# Side-chain changes in a nanobody designed against a CHY-type domain protein

The target was a CHY-type domain-containing protein from Salimicrobium, possibly represented here by a single domain. The site was a glutamate-rich surface of helices and loops, and the binder was a 113-residue nanobody (VHH). All structures and changes in binding described here were predicted, not measured.

Target sequence: MDIHGIRLDDKTRCRHYHNYEDVVAIKFYCCGEYYACIKCHEEMTEHEVEVWPSERQGESGIYCGNCRKEMAVEVYKEQTECPYCAHPFNAGCRFHFPYYFE

Starting nanobody: QVQLVESGGGLVQPGRSLRLSCAASGYTLRFKITAWYRQAPGKQRELVASIISRDRTIYADSVKGRFTISRDNGKNTVYLQMNSLKPEDTAVYYCNVLALDYWGQGTQVTVSS

Computed backbone of the complex, before any changes:
């Protein structure tokens, strides 16, 4: 699976967010491509970001870099850890949700 | 080389308006998530308004209906129109691009009778 990001490790952490919990990559609604974070997307692309509309959030759009499984956007938004491998997610990511999701 | 320069602040009476400008150089604002933040003395910097895309803006609840964020891509400038100003709007205002780790000097807005 192609996950984009700047200085990615094997858990999809990037140079912007490289803590133990920073294992989430997001499929961007605008291009359908996975990026490690919004800052990676802004640095690596030349198109306007578009957020996941509320009615489409049942689709797969989140990748856990620890267990390498995808989940629906709406499932991710309700989790503090990966539902498959229990790896914790960074709690601070919810402050960036308006940049990804309606 | 990247600069974000805020201007347009000042001392105004409650109920009046100000328009803040943020001119960018060395960086193109088109397609970027841009925002205005403010910081009052002794408080944390808080989001005021953000342009996420041409069709999506967000506002802090305390400013909804009074403030409007906009961007002029030809001038590479982001604006904050601030109407019906209140004393609690007193702060230094900063513009920011989400992907940049850069904060300018800001522009002071003081609302006092």
């Amino acid at each position: 699976m192609d996950i984009h990001g700047i200085r990615l490790d094997d858990k999809t952490r990037c140079r912007h967010y490289h803590n133990y919990e920073d294992v989430v990559a997001i499929k961007f609604y605008c291009c359908g491509e996975y990026y490690a974070c919004i800052k990676c997307h802004e640095e690596m692309t030349e198109h306007e970001v578009e957020v996941w509309p509320s009615e489409r959030q049942g689709e797969s759009g989140i990748y856990c870099g620890n267990c390498r499984k995808e989940m629906a956007v709406e499932v991710y938004k309700e989790q503090t850890e990966c539902p498959y491998c229990a790896h914790p997610f960074n709690a601070g990511c919810r402050f960036h949700f308006p940049y990804y999701f309606e | 080389q990247v600069q974000l320069v805020e201007s347009g602040g000042g001392l105004v009476q409650p109920g009046r308006s100000l328009r803040l400008s943020c001119a960018a150089s060395g960086y193109t604002l088109r397609f970027k998530i841009t925002a205005w933040y403010r910081q009052a003395p002794g408080k944390q910097r808080e989001l005021v308004a953000s342009i996420i895309s041409r069709d999506r803006t967000i506002y802090a609840d305390s400013v909804k209906g009074r403030f409007t964020i906009s961007r002029d891509n030809g001038k590479n400038t982001v604006y904050l129109q601030m109407n019906s100003l209140k004393p609690e709007d007193t702060a230094v205002y900063y513009c920011n691009v989400l992907a940049l780790d850069y904060w300018g000097q800001g522009t002071q807005v003081t609302v006092s009778s």

Numbering is sequential along each chain and follows no antibody scheme. Target residues are labelled as such, and all others belong to the binder. The starting design used F31, K32 and I33 in CDR1; I52, S53, R54, R56 and I58 in CDR2; and L98, A99 and D101 in CDR3. Each round altered the incumbent, the best design up to that point.

## Round 1: F31H/R56K

The F31H/R56K variant was predicted to enhance affinity. H31 touched only target E48, whereas F31 had also reached target E46 and H47. K56 kept the arginine's contact with target V51 and its hydrogen bonds to the backbone of target P98 and F101, and added packing against that proline. K32 gained hydrogen bonds to the backbone of target E42 and T45. Neither change could be credited alone, and both were carried forward.

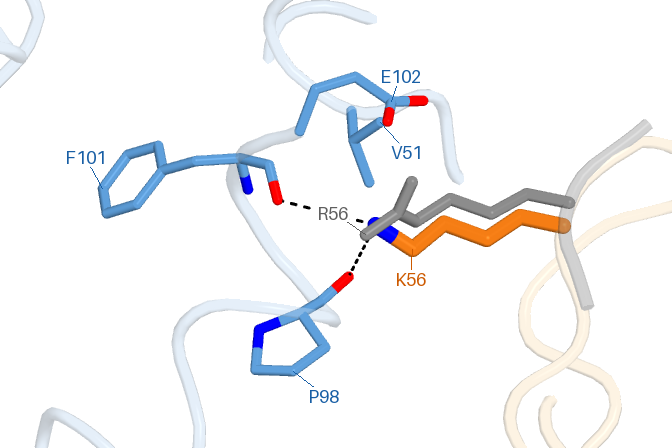
R56K beside target V51, P98 and F101, with the old side chain gray, the new one orange and target residues blue. Each close-up shows one of several predicted models, with close polar atoms joined by dashes; only those that persist from model to model count as bonds in the text.

## Round 2: I33K/S53G

Computationally, the binder carrying I33K/S53G bound far less favorably than the incumbent. No reliable pose emerged. I33 had nestled against target I38, E42, V49 and Y99, a largely nonpolar setting that probably suited a charge poorly. Glycine also removed the serine side chain that had rested on target E48.

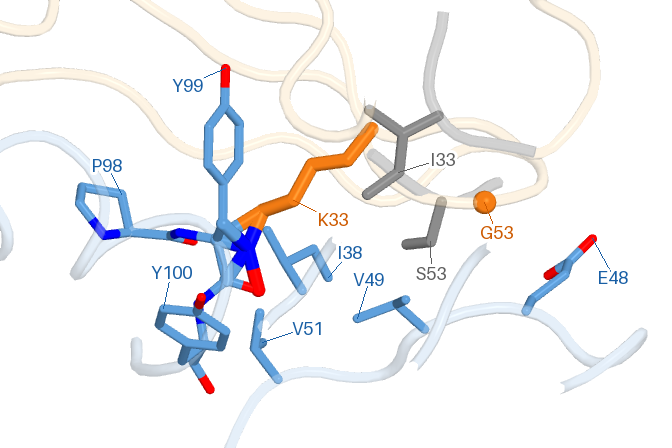
I33K/S53G with target I38, E48, V49 and Y99.

## Round 3: I33L/S53R

I33L/S53R greatly weakened predicted binding. Again, the binder could not be placed with confidence. Leucine preserved hydrophobicity but branched differently, while arginine was much bulkier than the serine beside target E48. Either may have spoiled the fit.

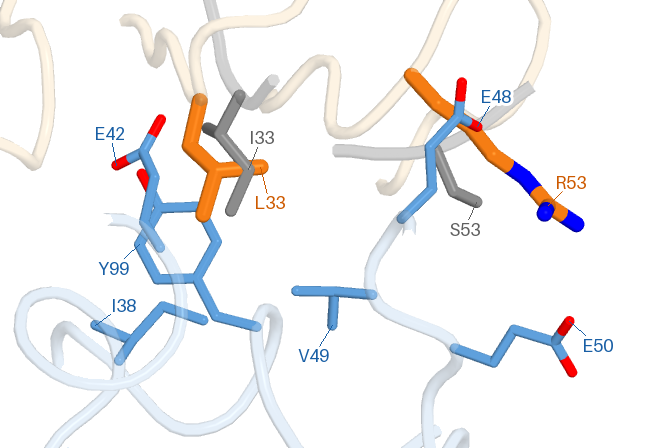
I33L/S53R with target I38, E42, E48, V49 and Y99.

## Round 4: R54W/I58R

In the modelled complex, R54W/I58R was strongly affinity-reducing. The pose was too uncertain to interpret. Tryptophan could not reproduce the salt bridge from R54 to target E48, and arginine put a charge where I58 had made nonpolar contact with target P98.

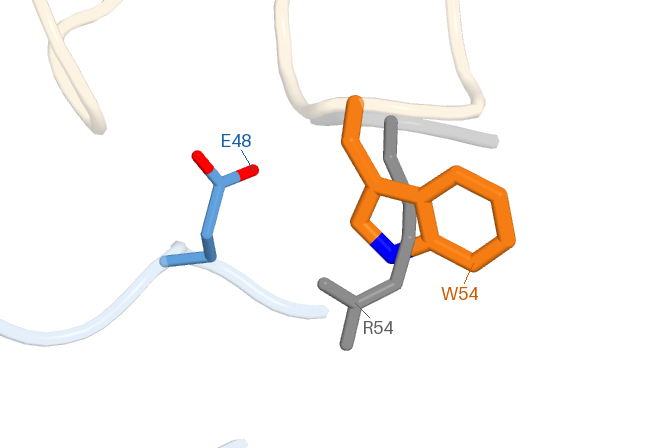
R54W with target E48.

## Round 5: K56R/L98I

The binder carrying K56R/L98I was computed to bind comparably to the incumbent, which was retained. R56 gave up packing against target P98 but kept the backbone hydrogen bonds to target P98 and F101, suggesting that either basic residue could serve. I98 touched target I38 and K39, as leucine had, and also reached target Y99.

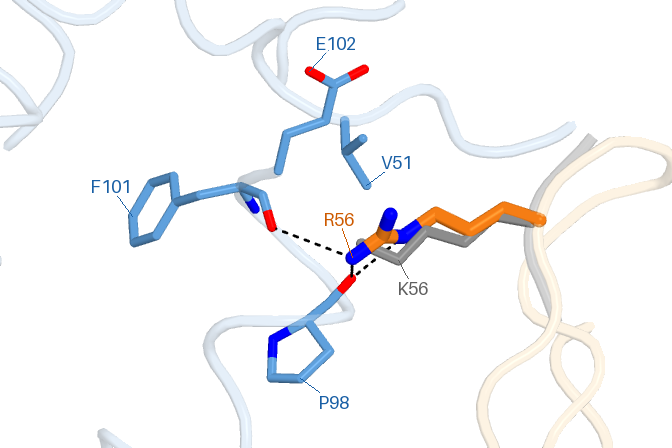
K56R with target V51, P98 and F101.

## Round 6: K32P/I52Y

K32P/I52Y sharply weakened predicted binding. No dependable pose was obtained. Proline had no donor to replace the lysine's hydrogen bonds to the backbone of target E42 and T45. Tyrosine may have been too large where I52 had lain against target P98 and Y99.

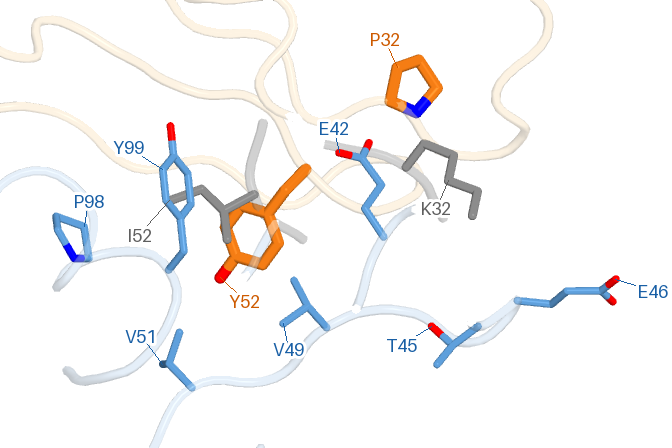
K32P/I52Y with target E42, T45, P98 and Y99.

## Round 7: S53K/L98R

The S53K/L98R variant was predicted to reduce affinity substantially. Its placement was unresolved. L98 had lain against target I38 and K39, so arginine there may have met charge repulsion. Lysine, although complementary in charge to target E48, may not have fitted the space S53 occupied.

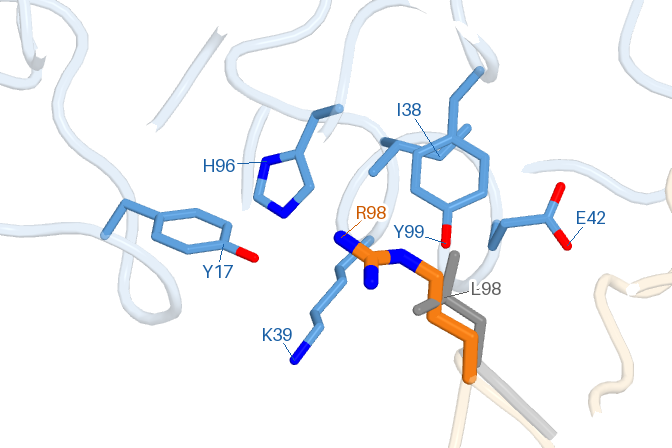
L98R laid onto the earlier design's pose, with target I38, K39, E42 and Y99.

## Round 8: H31M/A99K

Computationally, H31M/A99K bound much less favorably than the incumbent. M31 only grazed target E48, and K99 touched target E42, as alanine had, without forming a salt bridge. K32 lost its hydrogen bonds to target E42 and T45, and I33 lost its backbone bond to target E42. Loosened CDR1 anchoring was a plausible cause.

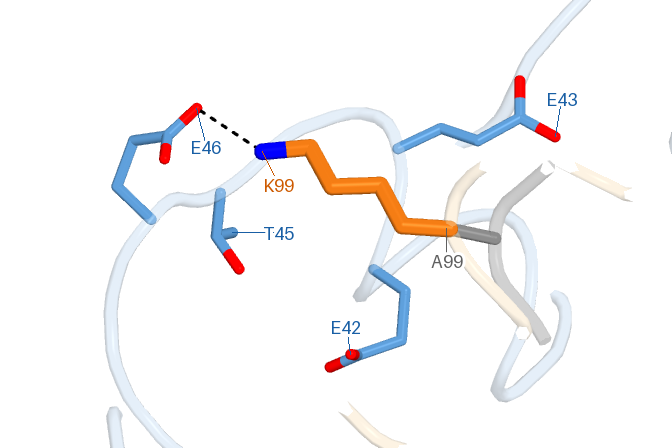
A99K with target E42 and E43.

## Round 9: L98Y/A99G

L98Y/A99G left predicted binding essentially as it was and was not adopted. Y98 exchanged contact with target K39 for target E42 and Y99, hydrogen-bonding to the latter and retaining target I38. S50 and I58 also engaged target Y99. G99 merely brushed the surface that alanine had packed against, which may have offset these gains.

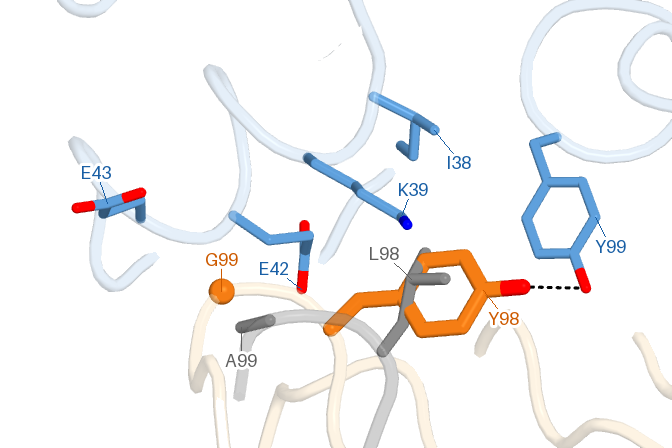
L98Y/A99G with target I38, K39, E42 and Y99.

## Round 10: H31E/R54N

In the modelled complex, H31E/R54N was affinity-reducing. E31 still touched target E48, but now acid faced acid, and N54 lost the arginine's salt bridge and backbone hydrogen bond to that residue. K56 also lost its bond to target P98. New contacts from S50 to target Y99 apparently did not compensate.

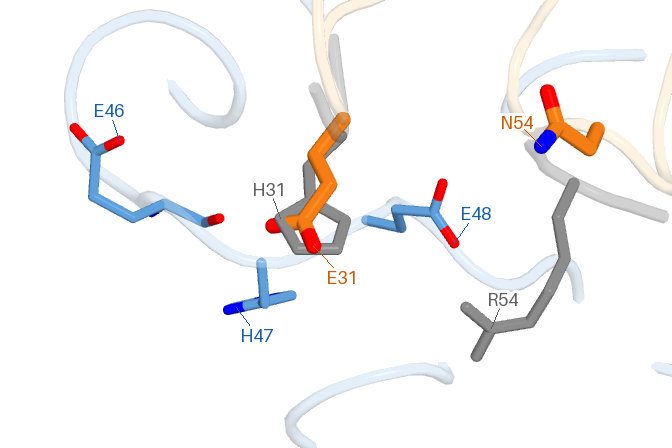
H31E/R54N with target E46, H47 and E48.

## Round 11: I52L/K56F

The binder carrying I52L/K56F was computed to bind unfavorably compared with the incumbent. L52 traded target P98 for target V49 while keeping target Y99. F56 still met target V51, but its ring could not donate hydrogen bonds to the backbone of target P98 and F101. R54 also lost its hold on target E48, so CDR2 appeared less well anchored.

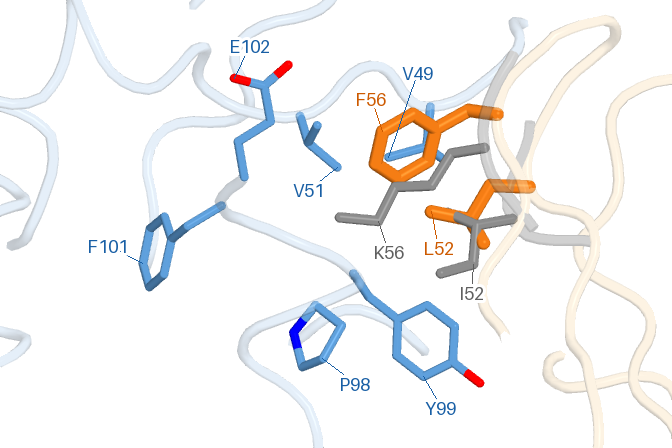
I52L/K56F with target V49, V51, P98, Y99 and F101.

## Round 12: S53T/K56G

S53T/K56G weakened predicted binding by a wide margin. T53 kept target E48 and added target V49, but G56 retained none of the lysine's contacts, and the R54 salt bridge disappeared. These polar losses probably outweighed the extra packing.

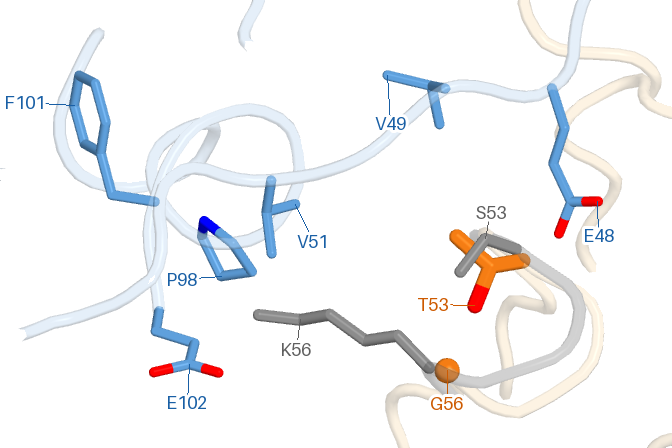
S53T/K56G with target E48, V49, V51, P98 and F101.

## Round 13: H31R/I52L

The H31R/I52L variant was predicted to lower affinity. Despite its charge, R31 made no lasting contact, whereas histidine had rested on target E48. L52 again left target P98, this time for target E48. The pose shifted, costing K32 its hydrogen bonds and I33 its contact with target I38.

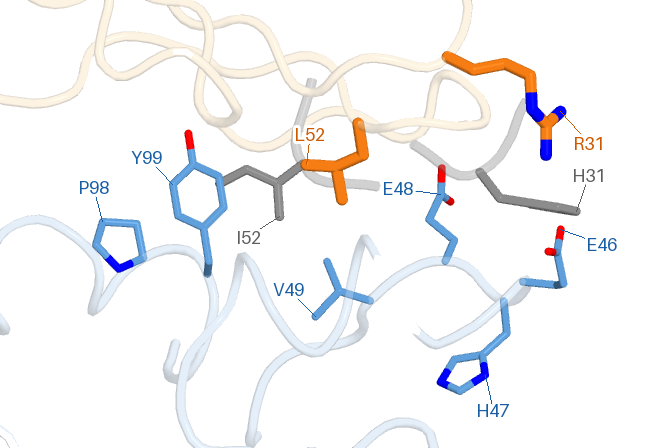
H31R/I52L with target E48, V49, P98 and Y99.

## Round 14: K32Q/I33V

Computationally, K32Q/I33V bound far less well than the incumbent. Q32 scarcely reached target E42 and did not reproduce the lysine's hydrogen bonds. V33 kept target E42 and Y99 but lost target I38 and V49, as if too short to fill the space. K56 also lost its bonds to the target backbone.

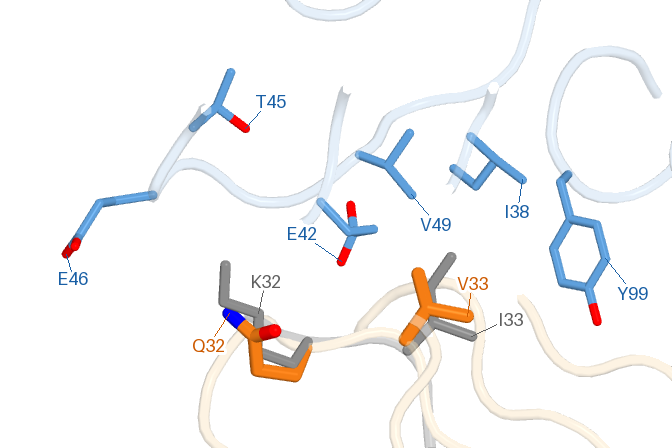
K32Q/I33V with target I38, E42, T45, V49 and Y99.

## Round 15: R54L/A99E

R54L/A99E severely weakened predicted binding. L54 preserved the backbone hydrogen bond to target E48, but not the packing or salt bridge. E99 touched target E42 and E43, bringing a negative charge close to the former, which was probably repulsive. K32 also lost its bond to target T45.

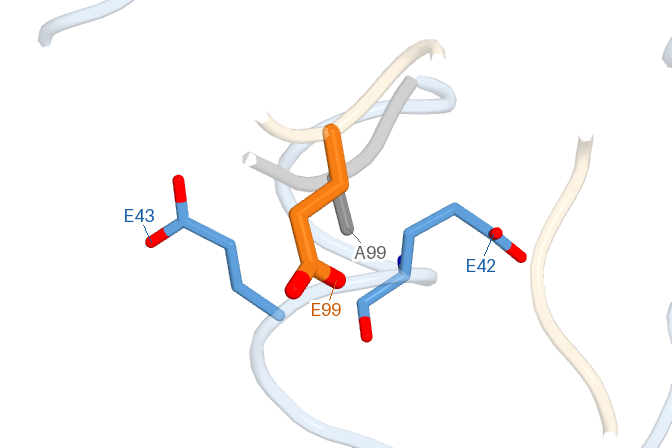
A99E with target E42 and E43.

## Round 16: S53G/R54I

In the modelled complex, S53G/R54I was strongly affinity-reducing. G53 made only glancing contact, and I54 lay against target E48 without the arginine's polar bonds. K56 lost its hydrogen bonds to target P98 and F101. New salt bridges, from K32 to target E46 and from R71 to target E48, evidently did not make up the deficit.

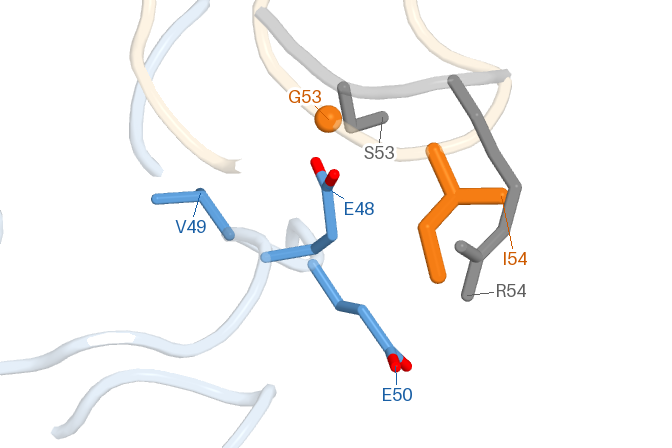
S53G/R54I with target E48 and V49.

## Round 17: K32R/D55T

The binder carrying K32R/D55T was computed to bind favorably compared with the incumbent. R32 kept the hydrogen bonds to the backbone of target E42 and T45 and extended them to target E46 and H47, as suits a guanidinium group with several donors. It also packed against target E46 and formed a salt bridge with target E42. Position 55 in CDR2 made no persistent contact before or after, although removing an acid may have helped near this acidic surface. Both changes were carried forward.

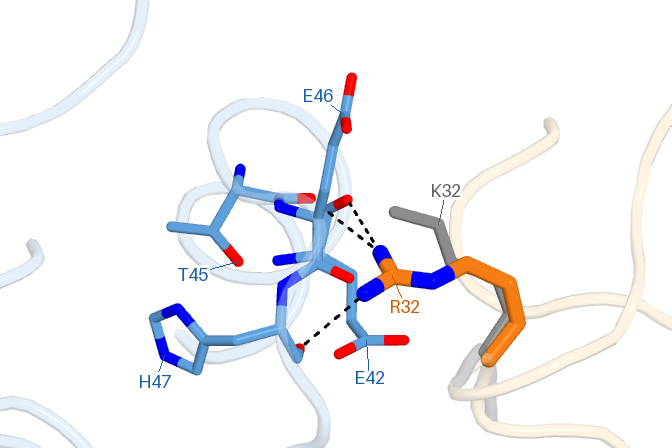
K32R with target E42, T45, E46 and H47.

## Round 18: R32K/R54H

R32K/R54H left predicted binding about the same, and the incumbent stood. K32 reverted to bonding only the backbone of target E42 and T45. H54 replaced the salt bridge to target E48 with a hydrogen bond, keeping the packing and the backbone bond. The contacts did not explain why losing the R32 network cost so little, so the preceding gain could not be assigned to arginine alone.

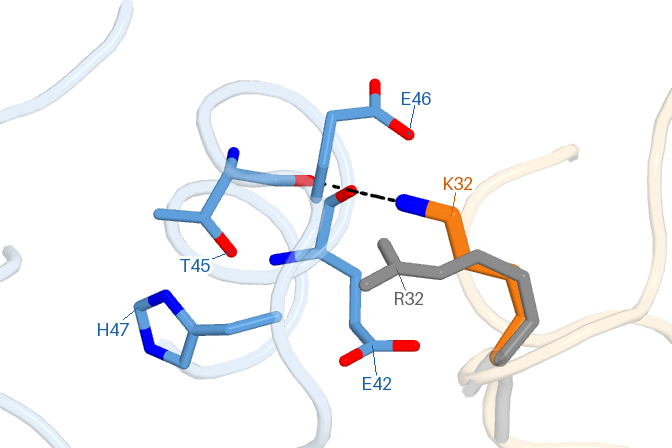
R32K with target E42, T45, E46 and H47.

## Final design and target preferences

The best design was the round 17 variant, carrying F31H/K32R/D55T/R56K. It was predicted to bind far better than the starting nanobody, with moderate confidence in the modelled interface.

Final nanobody: QVQLVESGGGLVQPGRSLRLSCAASGYTLRHRITAWYRQAPGKQRELVASIISRTKTIYADSVKGRFTISRDNGKNTVYLQMNSLKPEDTAVYYCNVLALDYWGQGTQVTVSS

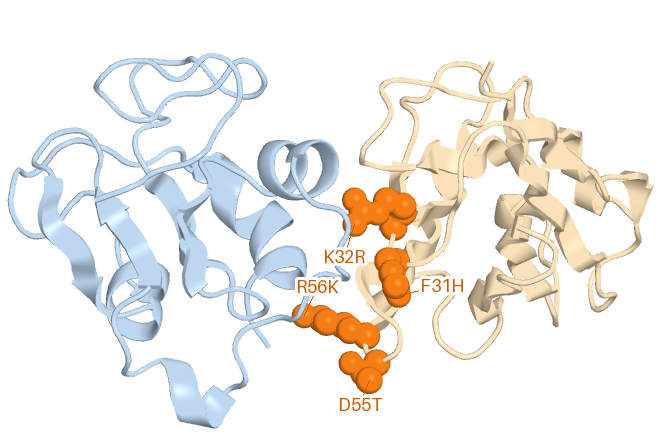
The final complex, with the target pale blue, the binder pale orange and side chains that differ from the start as orange spheres.

Because changes came in pairs, the preferences at single positions are inferences. The predictions favored two basic anchors on the target backbone: arginine or lysine at binder position 32 for target E42 and T45, and lysine or arginine at 56 for target P98 and F101. Target E48 was best met by histidine at 31, serine at 53, and arginine or histidine at 54. Isoleucines at 33, 52 and 58 suited the nonpolar patch of target I38, V49, P98 and Y99. Position 98 tolerated leucine, isoleucine or tyrosine, position 99 stayed small, and threonine at 55 accompanied a predicted gain.

The predictions disfavored acids at 31 or 99, hydrophobic residues at 54 or 56, charges at 33, 58 or 98, and even conservative replacements of I33 or I52. Positive charge alone was not enough for this acidic site, since variants adding it at 31, 53 or 99 all lost predicted affinity.